# Designing a minibinder against MraZ

A phenylalanine ends the target's chain, an aromatic ring at the tip of a hydrophobic tail. The target is the transcriptional regulator MraZ from Gammaproteobacteria, and the binder is a 66-residue miniprotein with three helices. Every structure here is a model, and computation alone decides whether a change strengthens, weakens or maintains binding.

Target sequence: MFQGSNLINLDAKGRIAIPTKVREQLAEKCDGRIVITANTQERCLKIFTFPQWEDIMHQLNKLPAFNRAAQRTKRIMIGYASEMEIDGNGRILLSQTLREYAGLEKKVMLVGQIDSLELWSEDAWNEWLNQPCEDEIPEEMNNLIF

Starting binder: SSEYTPEQRALVRRLNAVLRKYFSAAERREVIREFFAMRGENKDRELAKRFFIRAFLQVKRRKAAQ

Each design makes substitutions in the binder and is compared with the current lead, initially the starting sequence.

## 1. What does M to A at position 38 do?

Prediction: It is expected to reduce affinity. M38, in binder helix 2, lies against the target's W125 and W128 while its backbone hydrogen bonds to target S5. With alanine, no reliable complex emerges, probably because a methyl group cannot cover the tryptophans as methionine's long side chain does.

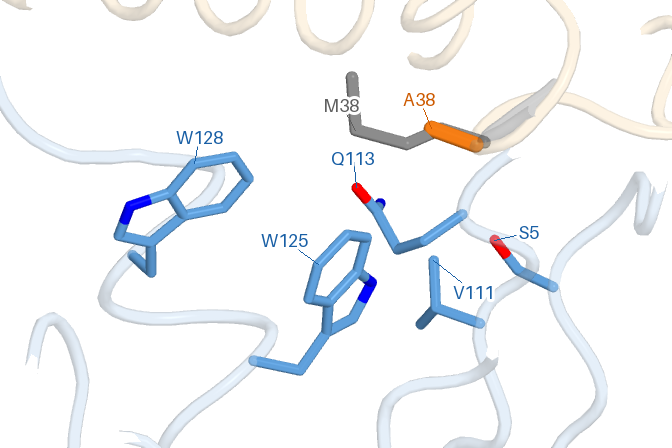
M to A at position 38, overlaid on the earlier pose near target S5, W125 and W128, with the old side chain gray, the new one orange and target residues blue. These views use one predicted model apiece and draw its polar contacts as dashes; a bond that most other predictions lack is treated as absent in the text.

## 2. What follows from A to G at position 37?

Prediction: Affinity is expected to stay about the same, so the lead stands. This helix 2 alanine touches target Q113 and makes a backbone hydrogen bond with target G4. Glycine keeps that bond and adds one to target G112, but gives up the Q113 contact. The gains and losses seem to cancel.

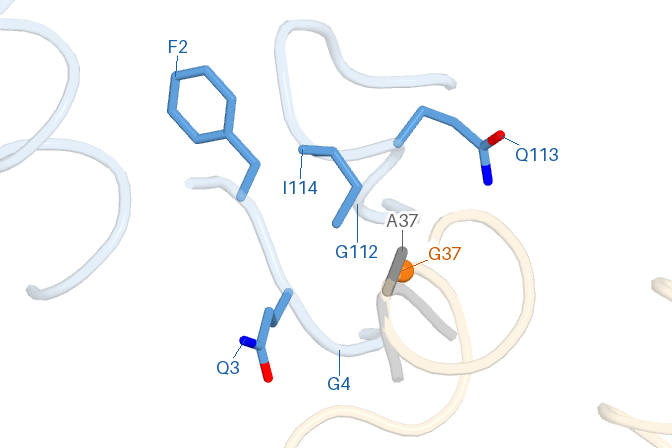
A to G at position 37, with target G4, G112 and Q113.

## 3. How does Q to R at position 58 fare?

Prediction: It is expected to enhance affinity, and this design becomes the current lead. Glutamine here in helix 3 simply rests against target W128. Arginine keeps that contact, forms salt bridges with target E42 and E118, and hydrogen bonds to target Q113. A long, positive side chain suits this acidic patch, apparently enough to outweigh the loss of binder M38's bonds to target S5.

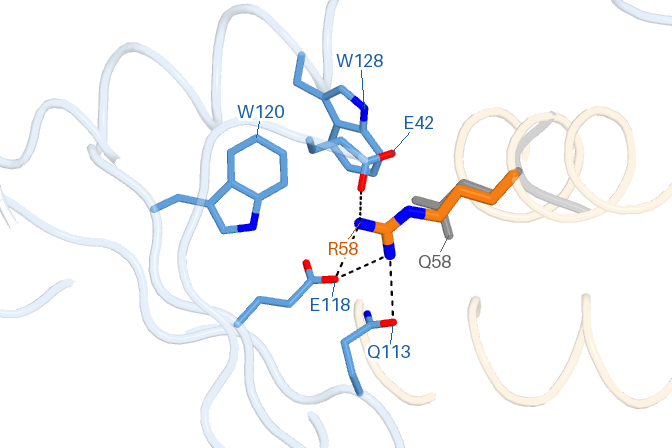
Q to R at position 58, with target E42, Q113, E118 and W128.

## 4. What does A to G at position 37 do in this background?

Prediction: It is expected to help, and glycine is carried forward. As before, it trades contact with target Q113 for a backbone bond to G112. This time binder M38 also regains a hydrogen bond to target S5, though binder R58 loses its bond to Q113. Restoring the S5 bond may explain why a previously neutral substitution now pays off.

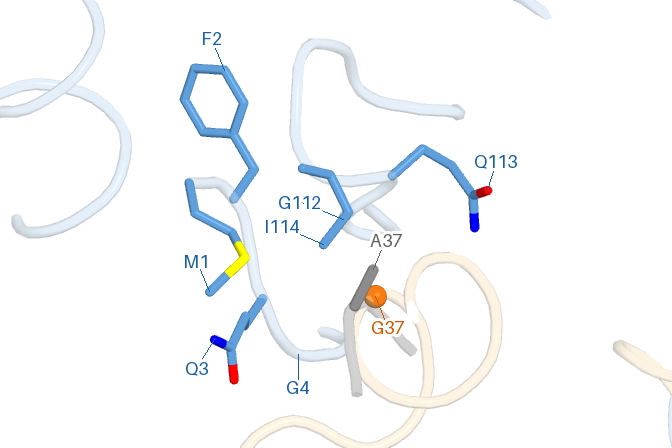
A to G at position 37, with target G4, G112, Q113 and I114.

## 5. What about E to R at position 3 with F to K at position 52?

Prediction: This design is far less likely to bind, by the model. Binder E3, in the opening loop, touches target M1, while F52 in helix 3 nestles among target M141, L144 and F146. The variant has no dependable placement. Putting a charged lysine in that hydrophobic cluster is the likelier cause, but neither substitution is tested alone.

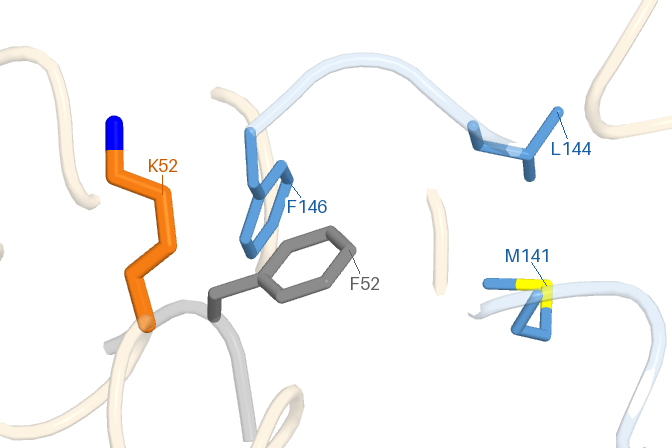
F to K at position 52, with target M141, L144 and F146.

## 6. What is the effect of Y to N at position 22?

Prediction: Little change in affinity is expected, and tyrosine stays. In helix 1, Y22 leans on target P138 and E140 and hydrogen bonds to the latter. The shorter asparagine only grazes P138, which suggests that the ring's contacts add little in this design.

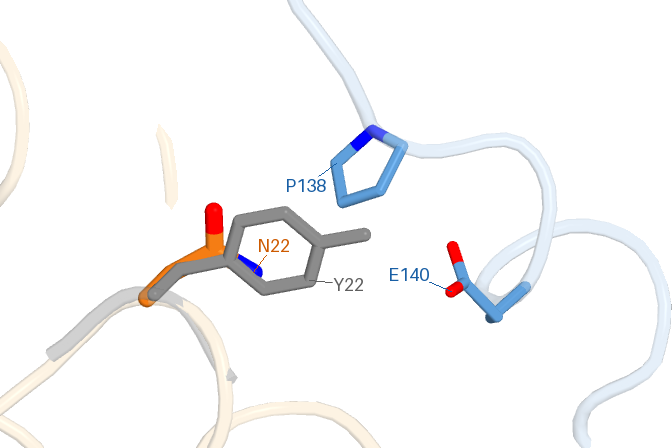
Y to N at position 22, with target P138 and E140.

## 7. How do Y to F at position 4 and E to G at position 34 fare together?

Prediction: The pair is expected to enhance affinity, and both enter the current lead. Binder Y4, in the opening loop, touches target M1, whereas phenylalanine finds no lasting partner. Position 34, in helix 2, only brushes target Q113 before and after.

These contacts do not explain the gain, and neither substitution can be credited alone. Elsewhere, the backbone bond to target G112 shifts from binder G37 to M38, and binder R54 and R58 gain hydrogen bonds to target Q131 and Q113, respectively.

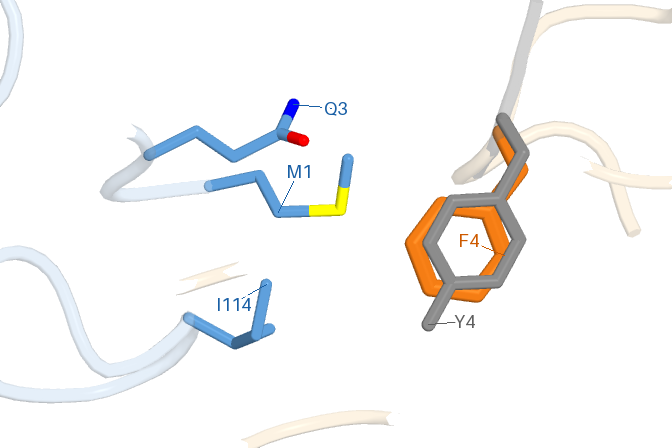
Y to F at position 4, with target M1, Q3 and I114.

## 8. What comes of V to L at position 18 with R to L at position 61?

Prediction: Affinity is expected to fall sharply. Binder V18, in helix 1, fits against target E140 and L144, and R61, in helix 3, forms a salt bridge with target E136. The model cannot place the variant with confidence. Crowding at 18, the missing charge at 61, or both could be responsible.

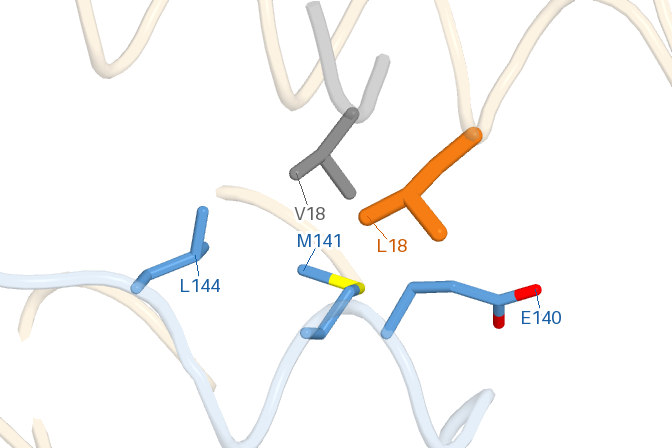
V to L at position 18, with target E140, M141 and L144.

## 9. What does A to I at position 48 do?

Prediction: It is expected to hurt badly. Binder A48, in helix 3, sits directly against the target's terminal F146, and isoleucine leaves no convincing bound arrangement. Although hydrophobic, its branched side chain probably takes up space that the ring needs.

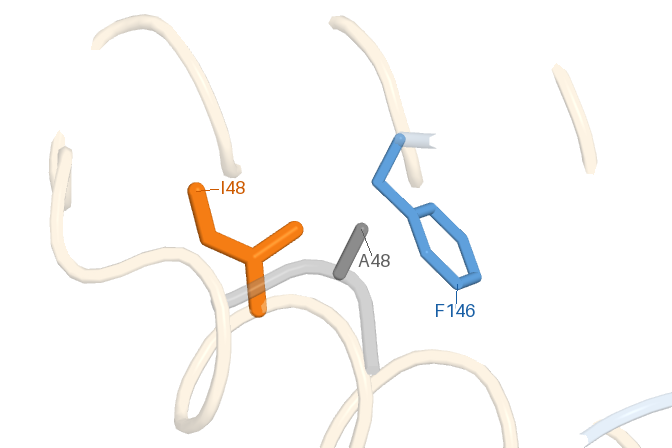
A to I at position 48, with target F146.

## 10. How does L to M at position 11 compare?

Prediction: This design is more likely to bind, by the model, and becomes the current lead. Both residues touch target F146 from helix 1, but flexible, unbranched methionine may let the target's tail settle better. In keeping with that, binder V18 and Y22 now reach target M141, and binder K49 hydrogen bonds to the backbone of target N142.

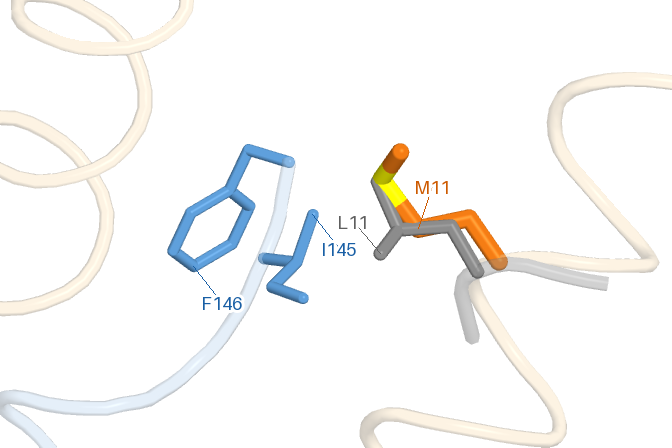
L to M at position 11, with target I145 and F146.

## 11. What happens with R to L at position 39?

Prediction: Affinity is expected to hold roughly steady, and arginine is retained. Either side chain at this helix 2 position makes only glancing contact with target G4, so exchanging a charge for a hydrophobic group probably has little to disturb.

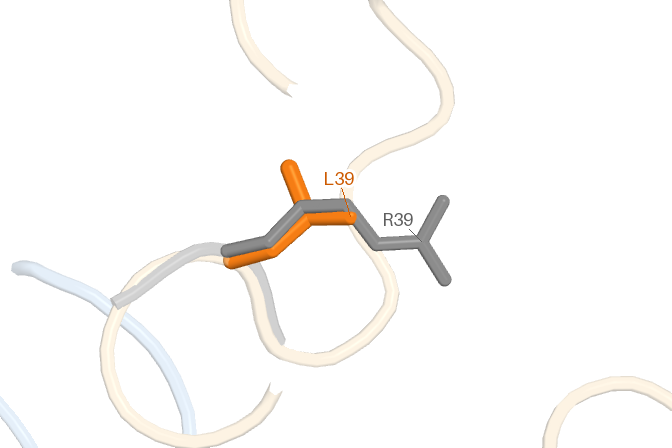
R to L at position 39, with no target residue near enough to be drawn.

## 12. What is the effect of R to I at position 14?

Prediction: It is expected to reduce affinity greatly. From helix 1, binder R14 hydrogen bonds to the backbone of target I145. Isoleucine's side chain cannot make that bond, and the modelled complex becomes uncertain. The arginine may help pin the tail beside F146.

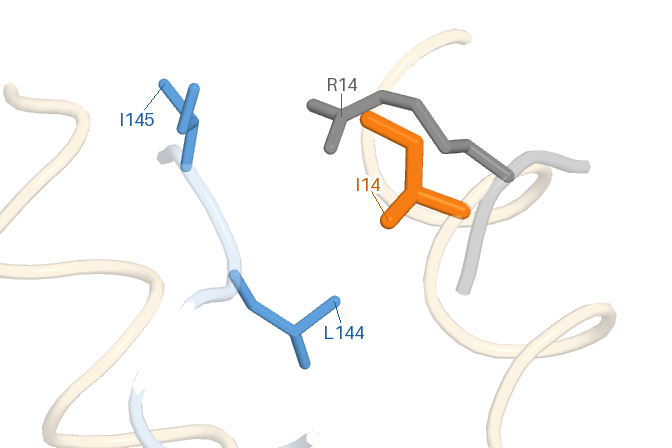
R to I at position 14, overlaid on the earlier pose near target L144 and I145.

## 13. What follows from R to E at position 58?

Prediction: The design is much less likely to bind, by the model, and no trustworthy complex is found. Glutamate removes helix 3's salt bridges to target E42 and E118 and probably repels both. Charge would explain the predicted order here: arginine first, neutral glutamine next, glutamate last.

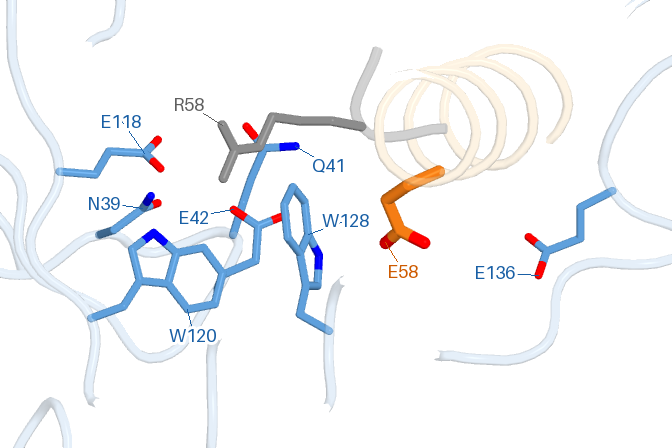
R to E at position 58, overlaid on the earlier pose near target E42, E118 and W128.

## 14. How does R to E at position 54 fare?

Prediction: It is expected to hurt severely. Binder R54, in helix 3, lies along target W128 and L129 and hydrogen bonds to Q131 and the W128 backbone. With glutamate, the binder has no clear docking position. This shorter, negative side chain cannot donate bonds to backbone carbonyls, a likely reason for the drop.

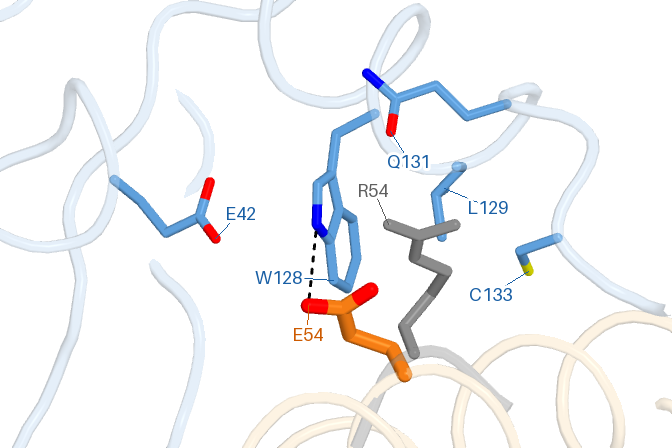
R to E at position 54, with target W128, L129 and Q131.

## 15. What about G to A at position 37 with R to H at position 50?

Prediction: Together they are expected to reduce affinity substantially. Alanine in helix 2 keeps the backbone bond to target G4 and adds contact with Q113 and I114. Histidine in helix 3 keeps arginine's hydrogen bond to target N130 and also touches L129. Meanwhile, binder V18 and Y22 lose target M141. The alanine reverses an earlier gain, but the contacts do not explain so large a drop, and the blame cannot be divided.

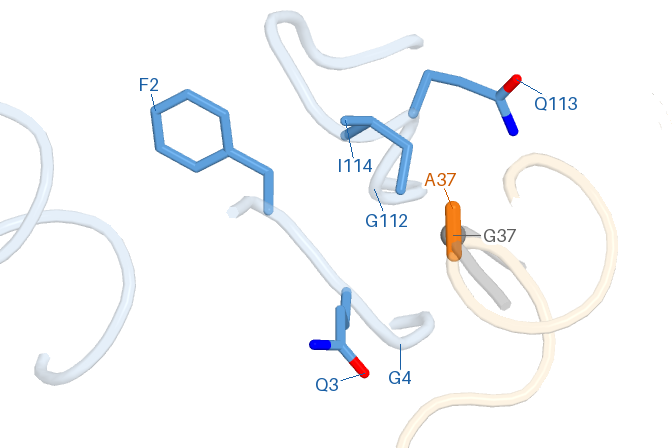
G to A at position 37, with target G4, Q113 and I114.

## 16. What does K to N at position 21 do?

Prediction: Affinity is expected to be largely unchanged, and lysine stays. Binder K21, in helix 1, forms a salt bridge with target E140, which asparagine scarcely reaches. The bridge may be exposed to water, where pairing charges often gains little.

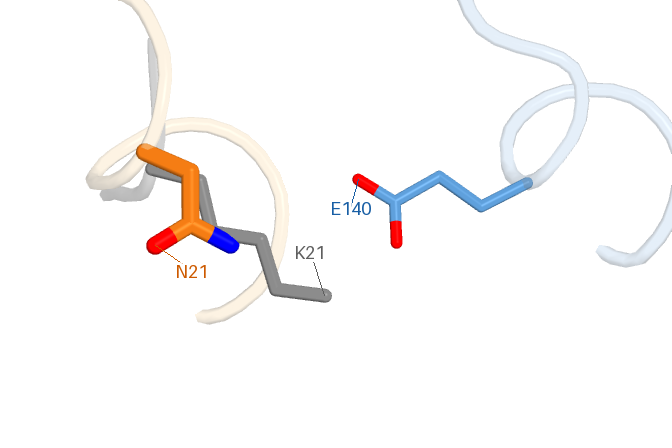
K to N at position 21, with target E140.

## 17. What comes of L to F at position 57?

Prediction: This design is far less likely to bind, by the model. Binder L57, in helix 3, tucks against target C133, E136 and I137. Phenylalanine yields no credible complex, perhaps because its larger, rigid ring does not fit against this loop.

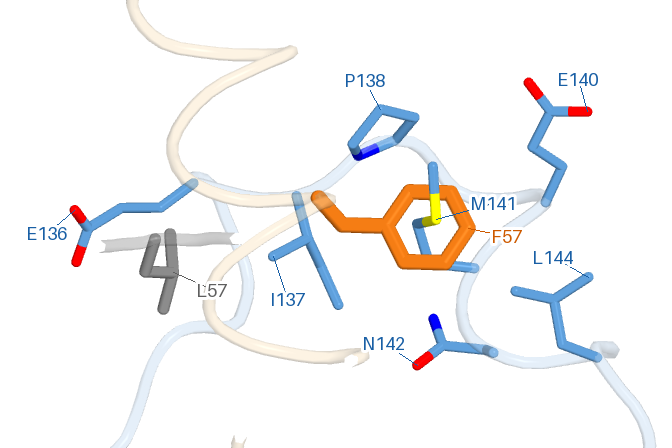
L to F at position 57, overlaid on the earlier pose near target E136, I137 and P138.

## Which design comes out on top?

Design 10 is the best overall, with a confidently modelled interface and much stronger predicted binding than the start. It carries Y to F at position 4, L to M at 11, E to G at 34, A to G at 37 and Q to R at 58.

Final binder: SSEFTPEQRAMVRRLNAVLRKYFSAAERREVIRGFFGMRGENKDRELAKRFFIRAFLRVKRRKAAQ

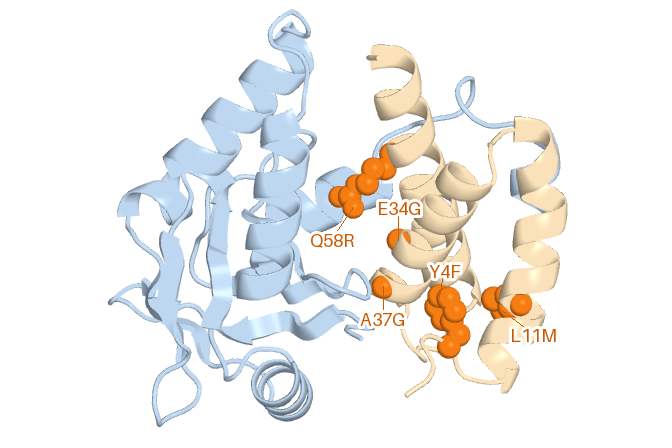
The final complex, with the target pale blue, the binder pale orange and side chains that differ from the start as orange spheres.

## What does this target want from a binder?

The predictions favor a close hydrophobic fit around the target's tail. Binder methionine 11 and a small alanine at 48 accommodate F146, while arginine 14 holds the neighboring backbone. Leucine suits position 57, beside target I137. Binder V18, F52 and R61 also contact the tail and seem worth keeping, though they are changed only in pairs with other positions.

Near target W125 and W128, the predictions favor a long hydrophobic methionine at binder position 38, with glycine at 37 once R58 is present. They favor arginine at 54 to donate hydrogen bonds, and at 58 to pair with target E42 and E118.

Binder positions 21, 22 and 39 each tolerate the substitution tried. The changes to avoid, by the model, are negative charge at 54 or 58, extra bulk at 48 or 57, a shortened side chain at 38, and loss of the hydrogen bond donor at 14.